Scientist: The target is the prophage CP4-57 regulatory protein AlpA from Paenibacillus.

Target sequence: MKFSITKCTELAHEARGEVGECILSLIDEIRILREQVAASPSYPKLVGSAEVSEILGIDRRNMHHKRKTKGFPDPVLVIKSGPLWIEDAIIEFRDESDDRRRKDEDK

Starting nanobody, numbered sequentially along the chain: EVQLVESGGGLVQTGDSLRLSCAASGSPIRYFALAWFRQAPGKQRELVARVTARENTKYADFAKVRFTISRDTAKQTVYLQMSSLRPEDTAVYYCAVRISDRYYWGQGTQVTVSS

Structure prediction before any mutation:
């Protein structure tokens, strides 16, 4: 069953009592959280070197060599704690690398 | 919240061309990979074409020669140009955007190709 605020509100009123009130409280909290998310900027998520290494499945100590790989994304911002990348650019790089490996294995 | 709305589907004859459009709102699409998928009745949804934020494209084998994915990020729109349509191309076509490793889907537009 897909989540529906309308359907869940109807079920909460049918349940009555503490269960109904609990469900209504959860629905209200979800509505508030959705408003907070909607108010956030719709720009891409930024990640640092630690998260990049996690996405790529490599040891953090190998990041320096990995960054020299052809097609590795440039950071969009460099701050005192290090470079920041667009998360989705790293994901695209990961996927392109995986596609290249699969082609080689099919040879 | 990203929203995708497909248009341009319809009933066409074998050999015809058709251009699908997908209007995006809620997020700037220039940062993300965009794709078209299709699903025929009783079959699994399958990739038709994908374009990355860096403009790299990937096509399913059946689409490589006949279909072209493109985008206009200033207009927040992605396109699928379909040529030499065949009855086996009959399906609901879905626009999709990938954000943080998750696909977000439009409602789909029906394409029906008669012989």
């Amino acid at each position: 069953m897909k989540f529906s605020i309308t359907k869940c509100t109807e079920l909460a009123h049918e349940a009555r009592g503490e269960v109904g009130e609990c469900i209504l409280s959860l629905i209200d909290e979800i509505r508030i959280l959705r408003e907070q998310v909607a108010a956030s900027p719709s720009y891409p998520k930024l990640v640092g070197s630690a998260e990049v290494s996690e996405i790529l499945g490599i040891d953090r100590r190998n990041m320096h060599h990995k960054r020299k790989t052809k097609g590795f994304p440039d950071p969009v911002l460099v701050i005192k704690s290090g470079p920041l990348w667009i998360e989705d650019a790293i994901i695209e790089f990961r996927d392109e690398s995986d596609d290249r490996r699969r082609k080689d294995e099919d040879k | 919240e990203v929203q995708l709305v497909e248009s341009g589907g319809g009933l066409v004859q074998t050999g015809d061309s058709l251009r699908l459009s997908c209007a995006a709102s809620g997020s700037p699409i220039r940062y993300f990979a965009l794709a078209w998928f299709r699903q025929a009745p009783g079959k699994q949804r399958e990739l038709v074409a994908r374009v990355t934020a860096r403009e790299n494209t990937k096509y399913a084998d059946f689409a490589k020669v006949r279909f072209t994915i493109s985008r206009d990020t200033a207009k927040q729109t992605v396109y699928l140009q379909m040529s030499s349509l065949r009855p086996e191309d009959t399906a609901v076509y879905y626009c999709a955007v990938r954000i943080s490793d998750r696909y977000y889907w439009g409602q789909g537009t029906q394409v029906t190709v008669s012989s």

All structures and binding changes here come from computer predictions, not laboratory measurements.

The first trial is Thr52Ile in the nanobody's CDR2, where threonine rests against the target's Glu92. What happens?

Colleague: Predicted affinity falls sharply, and no reliable pose emerges. Isoleucine is larger and lacks a hydroxyl, so it may fit poorly beside that carboxylate.

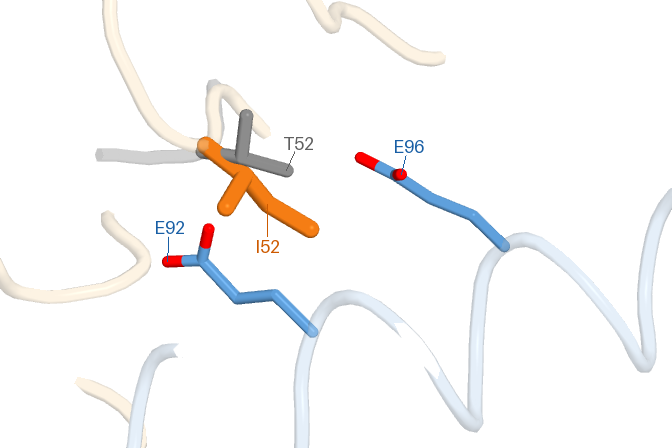
Thr52Ile overlaid on the earlier pose near Glu92 and Glu96, with the old side chain gray, the new one orange and target residues blue. The close-ups each come from a single predicted structure, whose polar contacts are dashed; only those that persist from model to model count as bonds in the text.

Scientist: Arg54, also in CDR2, forms a salt bridge with the target's Glu96 and a hydrogen bond to its Gly71 backbone. What about Arg54Trp?

Colleague: It ranks far worse, with the binding mode uncertain. Tryptophan is bulky and uncharged, and losing the salt bridge is a plausible cause.

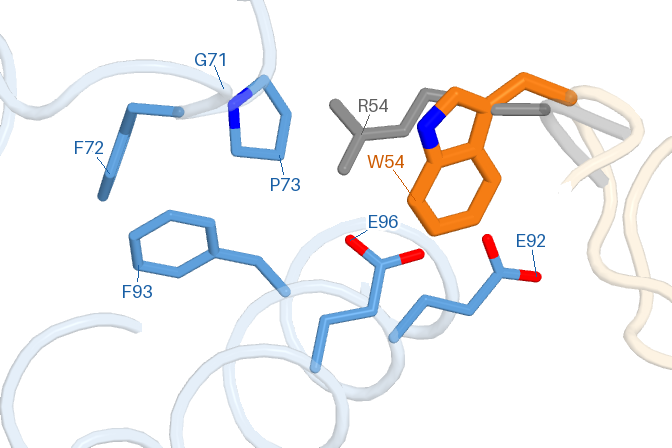
Arg54Trp overlaid on the earlier pose near the target's Gly71, Phe93 and Glu96.

Scientist: Next come Gly26Ser, Tyr31Arg, Phe32Asp and Asp101Tyr together. On the target, Gly26 grazes Ser42, Tyr31 lies against Pro44 and Ile86, and Phe32 against Pro44 and Asp88. Asp101 touches Ile91 and pairs with Arg94, though it sits near the like-charged Asp95.

Colleague: Predicted binding is weaker, and the pose is unresolved. Replacing CDR1's rings with charges could spoil the packing, but no single mutation can be blamed.

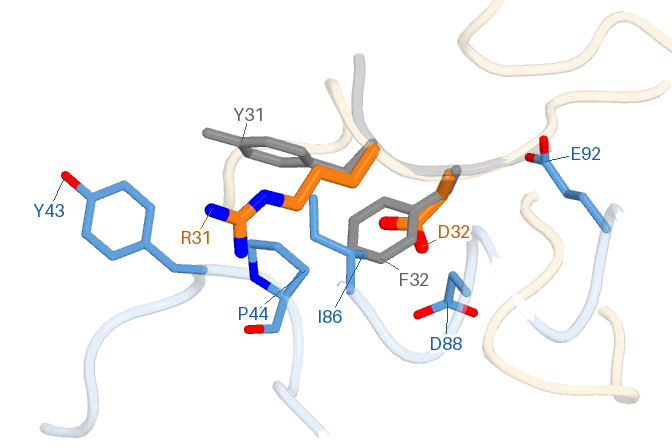
Tyr31Arg and Phe32Asp overlaid on the earlier pose near the target's Pro44, Ile86 and Asp88.

Scientist: In CDR3, Arg98 makes a salt bridge with the target's Asp95. How does Arg98Asn fare?

Colleague: The calculation disfavors it and gives no dependable pose. Asparagine is shorter and neutral, so it probably cannot replace the charge pairing with this acidic helix.

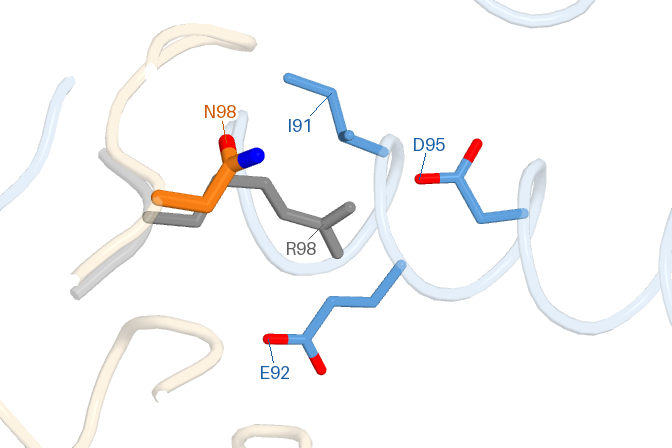
Arg98Asn near the target's Ile91, Glu92 and Asp95.

Scientist: Thr52Lys puts a positive charge where threonine meets the target's Glu92. What does that do?

Colleague: Predicted binding is much weaker, with no trustworthy placement. Together with the isoleucine result, this suggests that space is tight, even for a complementary charge.

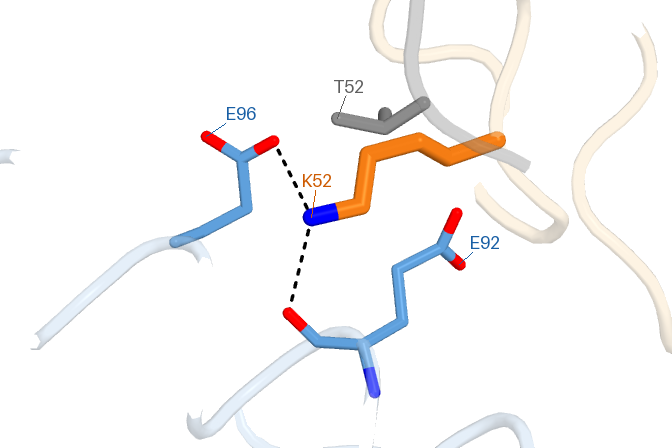
Thr52Lys near the target's Glu92 and Glu96.

Scientist: Take Gly26Thr, Pro28Phe, Phe32Val and Arg54Thr. Gly26 brushes the target's Ser42, Pro28 rests on it, Phe32 covers Pro44 and Asp88, and Arg54 holds Gly71 and Glu96.

Colleague: That set ranks far worse and lacks a convincing pose. Losing the Arg54 charge and the Phe32 ring could both matter, though their effects can't be separated.

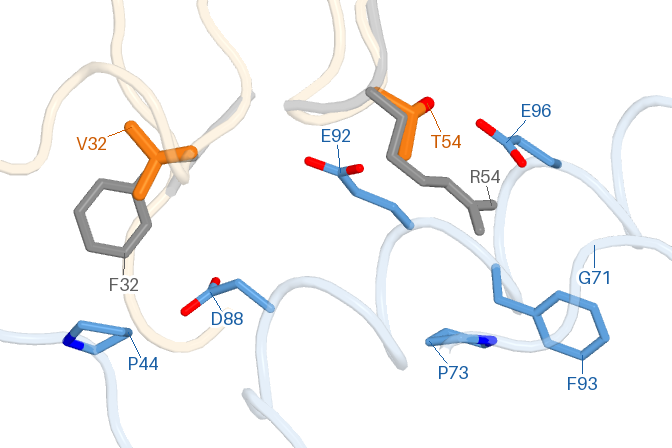
Arg54Thr and Phe32Val overlaid on the earlier pose near the target's Pro44, Gly71, Asp88 and Glu96.

Scientist: What about Thr52Ser, Ala53Ser, Asn56Tyr and Lys58Ile, all in CDR2? Thr52 touches the target's Glu92, and Ala53's backbone hydrogen-bonds to it. Asn56 hydrogen-bonds to Glu96, and Lys58 pairs with Asp99.

Colleague: Predicted affinity rises, making this the best design so far. Ser52 still touches the target's Glu92 and hydrogen-bonds to Glu96, while Ser53 adds a side-chain bond to Glu92. Tyr56 lies across Glu96, Asp99 and Arg100 and hydrogen-bonds to Asp99, which Ile58 also touches.

Elsewhere, the nanobody's Arg50 gains a salt bridge to the target's Asp95, Arg98 nears the like-charged Arg94, Asp101 moves clear of Asp95, and Pro28 leaves Ser42. Broader packing and added hydrogen bonds may outweigh the lost lysine charge, but the credit belongs to the group.

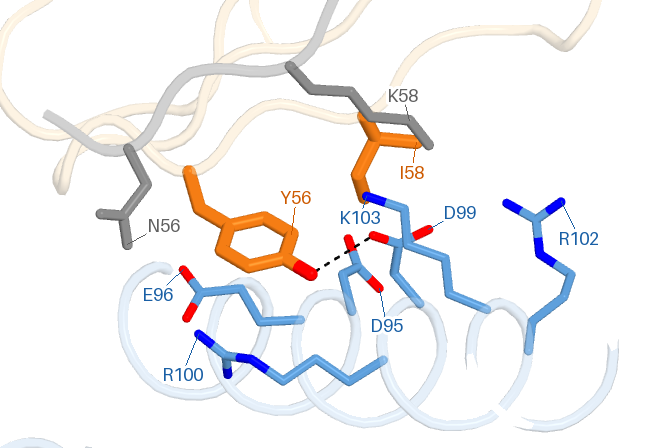
Asn56Tyr and Lys58Ile near the target's Asp95, Glu96, Asp99 and Arg100.

Scientist: From that design, how does Tyr56Leu do? It replaces the ring spanning the target's Glu96, Asp99 and Arg100.

Colleague: It ranks worse. Leucine reaches only Glu96, and the nanobody's Arg50 loses its bridge to the target's Asp95. The site seems to need tyrosine's broad face, its hydroxyl, or both.

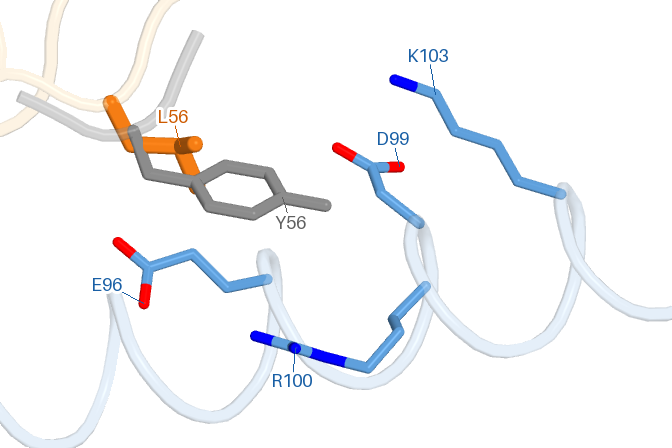
Tyr56Leu near the target's Glu96, Asp99 and Arg100.

Scientist: Phe32Tyr adds a hydroxyl to the CDR1 ring that sits against the target's Pro44 and Asp88. Does it matter?

Colleague: The calculation favors it, so Tyr32 joins the best design so far. It touches the same residues, so the contacts don't explain the gain. A slightly more polar ring may suit the acidic surroundings.

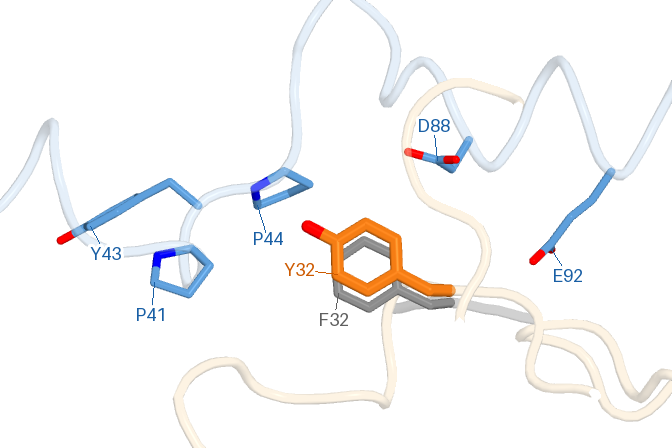
Phe32Tyr near the target's Tyr43, Pro44 and Asp88.

Scientist: Now Ser53Ala, Arg54Ser, Tyr56Asn and Ser100Gly. On the target, Ser53 bonds to Glu92, Arg54 pairs with Glu96, and Tyr56 covers Glu96, Asp99 and Arg100. Ser100 hydrogen-bonds to Glu87 and, through its backbone, to Asp88.

Colleague: Predicted affinity falls steeply, and the pose becomes uncertain. Every replacement is smaller, so the combination probably strips away too much polar contact and packing.

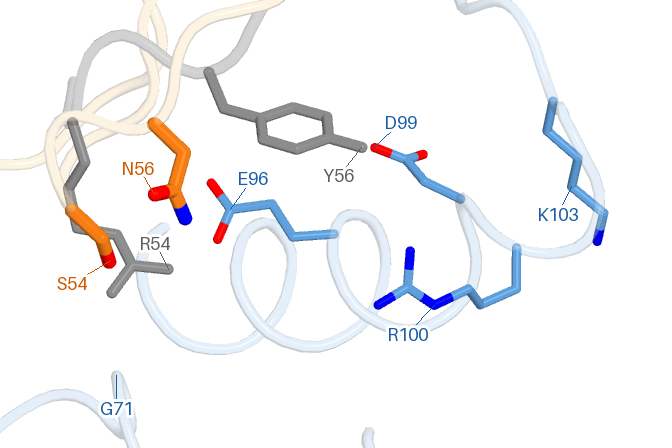
Tyr56Asn and Arg54Ser near the target's Gly71, Glu96, Asp99 and Arg100.

Scientist: And Ser27Gly, Pro28Tyr, Tyr32Asn and Tyr56Phe? Ser27 hydrogen-bonds to the target's Pro41 backbone, and Pro28 touches Ser42 in this design. Tyr32 rests on Pro44 and Asp88, and Tyr56 on Glu96, Asp99 and Arg100.

Colleague: They are strongly disfavored by the calculation. Gly27 makes no lasting contact, Tyr28 only skims the target's Ser42, and Asn32 bonds to Asp88 but leaves Pro44. Phe56 loses Arg100 and the Asp99 hydrogen bond. The nanobody's Ser52 also loses its bond to Glu96, and Ile58 its contact with Asp99. The cost is plausibly spread over both loops.

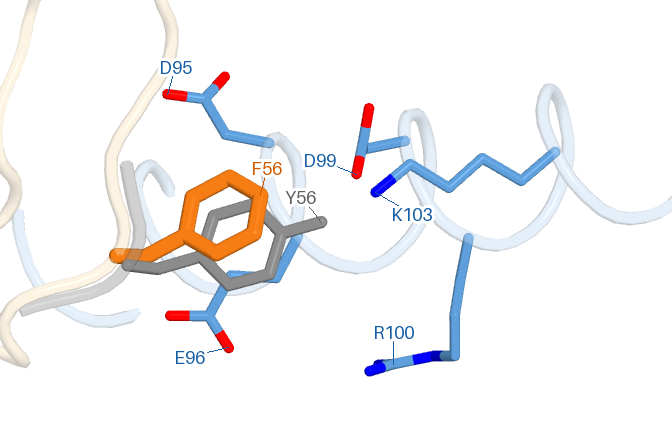
Tyr56Phe near the target's Glu96, Asp99 and Arg100.

Scientist: Ser52 touches the target's Glu92 and hydrogen-bonds to Glu96. What comes of Ser52Arg?

Colleague: Predicted binding is far weaker, with no credible pose. Isoleucine, lysine and arginine have all fared badly here, which points to a site with room only for a small side chain.

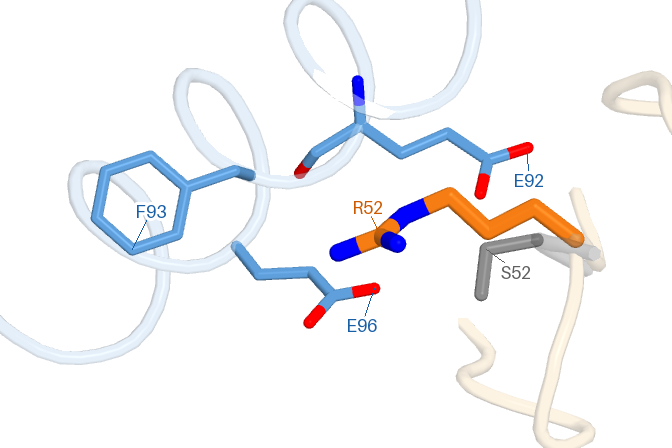
Ser52Arg overlaid on the earlier pose near the target's Glu92, Phe93 and Glu96.

Scientist: How about Ser27Asp, at the CDR1 serine that bonds to the target's Pro41 backbone?

Colleague: Predicted affinity falls. Aspartate hydrogen-bonds to the target's Ser42 instead. That exchange doesn't clearly explain the loss, though extra negative charge may be unwelcome near an acidic surface.

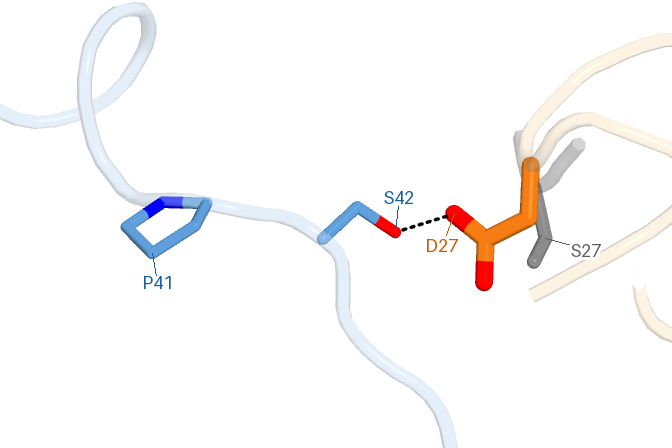
Ser27Asp near the target's Pro41 and Ser42.

Scientist: Consider Ser27Lys, Ala33Leu, Tyr56Asp and Arg98Ile. On the target, Ser27 bonds to Pro41, Ala33's backbone bonds to Glu92, and Tyr56 spans Glu96, Asp99 and Arg100. Arg98 pairs with Asp95 while lying near Arg94.

Colleague: The variant ranks much worse and has no settled pose. Asp56 would face the target's acidic Glu96 and Asp99, and Ile98 cannot form a salt bridge. Both are plausible costs, though neither is isolated here.

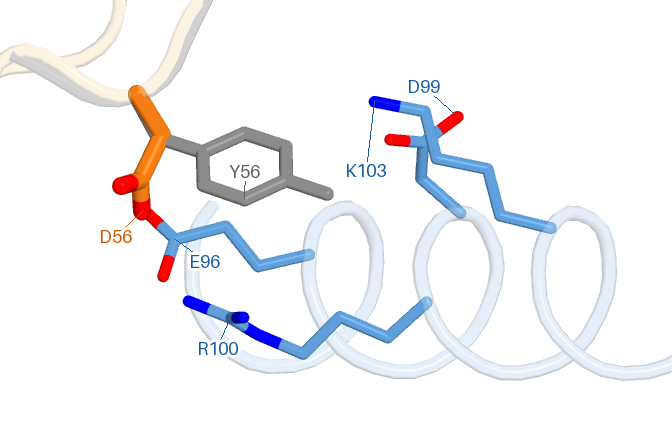
Tyr56Asp overlaid on the earlier pose near the target's Glu96, Asp99 and Arg100.

Scientist: Pro28 in CDR1 rests on the target's Ser42. What is the outcome for Pro28Leu?

Colleague: Predicted binding is stronger, and this becomes the best design so far. Leucine settles against the target's Tyr43 and Pro44, likely a better nonpolar match. Meanwhile, the nanobody's Ile58 gains contact with the target's Asp95, and Ser52 gives up its bond to Glu96.

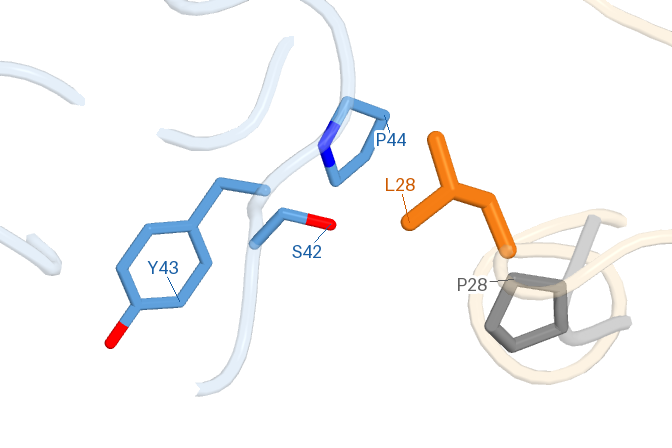
Pro28Leu near the target's Ser42, Tyr43 and Pro44.

Scientist: What about Tyr56Arg? The tyrosine lies over the target's Glu96, Asp99 and Arg100, with a hydrogen bond to Asp99.

Colleague: It is disfavored by the calculation. Arginine only grazes Glu96, and the nanobody's Ile58 loses contact with the target's Asp95 and Asp99. Apparently a positive charge can't replace the ring's packing, and the target's Arg100 may repel it.

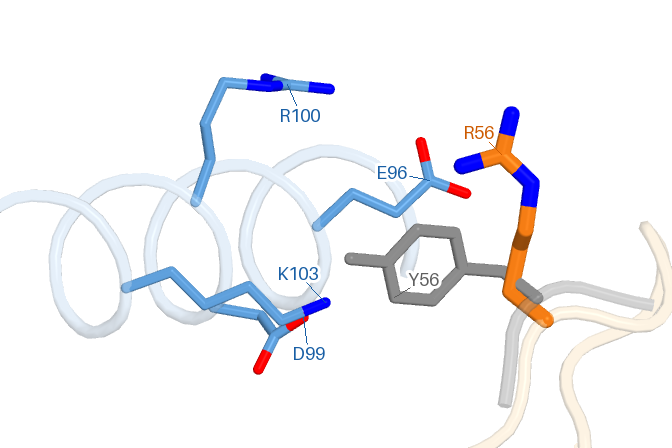
Tyr56Arg near the target's Glu96, Asp99, Arg100 and Lys103.

Scientist: And Tyr32Arg, where the ring meets the target's Pro44 and Asp88?

Colleague: That ranks worse. Arginine forms a salt bridge with Asp88 but leaves Pro44, suggesting that ring packing is worth more here than a charge pair.

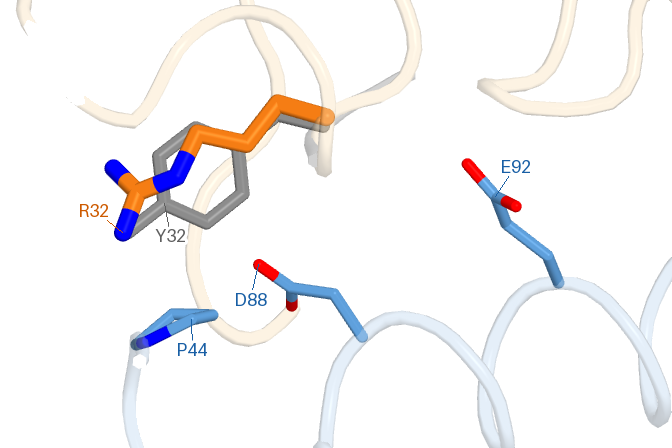
Tyr32Arg near the target's Pro44, Asp88 and Glu92.

Scientist: Which design is best overall?

Colleague: The one carrying Pro28Leu, Phe32Tyr, Thr52Ser, Ala53Ser, Asn56Tyr and Lys58Ile. It ranks far better than the starting nanobody, and its interface is predicted with confidence.

Its sequence is: EVQLVESGGGLVQTGDSLRLSCAASGSLIRYYALAWFRQAPGKQRELVARVSSREYTIYADFAKVRFTISRDTAKQTVYLQMSSLRPEDTAVYYCAVRISDRYYWGQGTQVTVSS

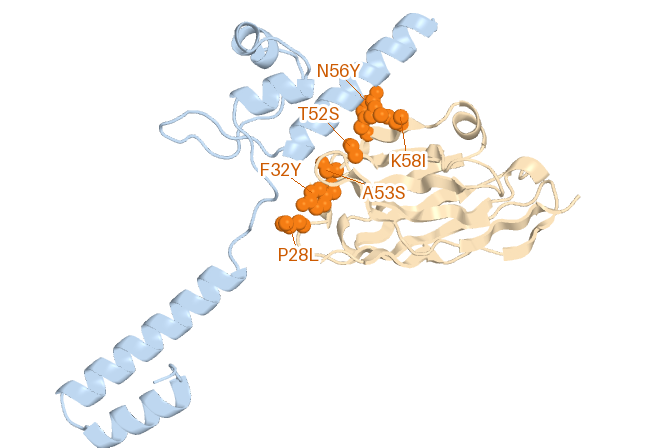
The whole final complex, with the target pale blue, the nanobody pale orange and side chains that differ from the start as orange spheres.

Scientist: So what does this target want from a binder?

Colleague: The predictions favor nonpolar packing on the target's loop around Tyr43 and Pro44, supplied by the nanobody's Leu28, Tyr31 and Tyr32. Along the target's acidic helix, they favor a small residue at nanobody position 52 and tyrosine at 56, with Ser53 and Ile58 supported only as part of a group.

They also favor keeping Arg54 and Arg98, which pair with the target's Glu96 and Asp95. The nanobody's Arg50, Ser100 and Asp101 add polar contacts with the target's Asp95, Glu87 and Arg94 respectively, although their individual contributions are untested.

The calculation argues against bulk at nanobody position 52, aspartate at 27, and giving up the rings at 32 and 56. Acidic as this surface is, swapping in a positive charge at 32, 52 or 56 weakens predicted binding, so fit appears to come first.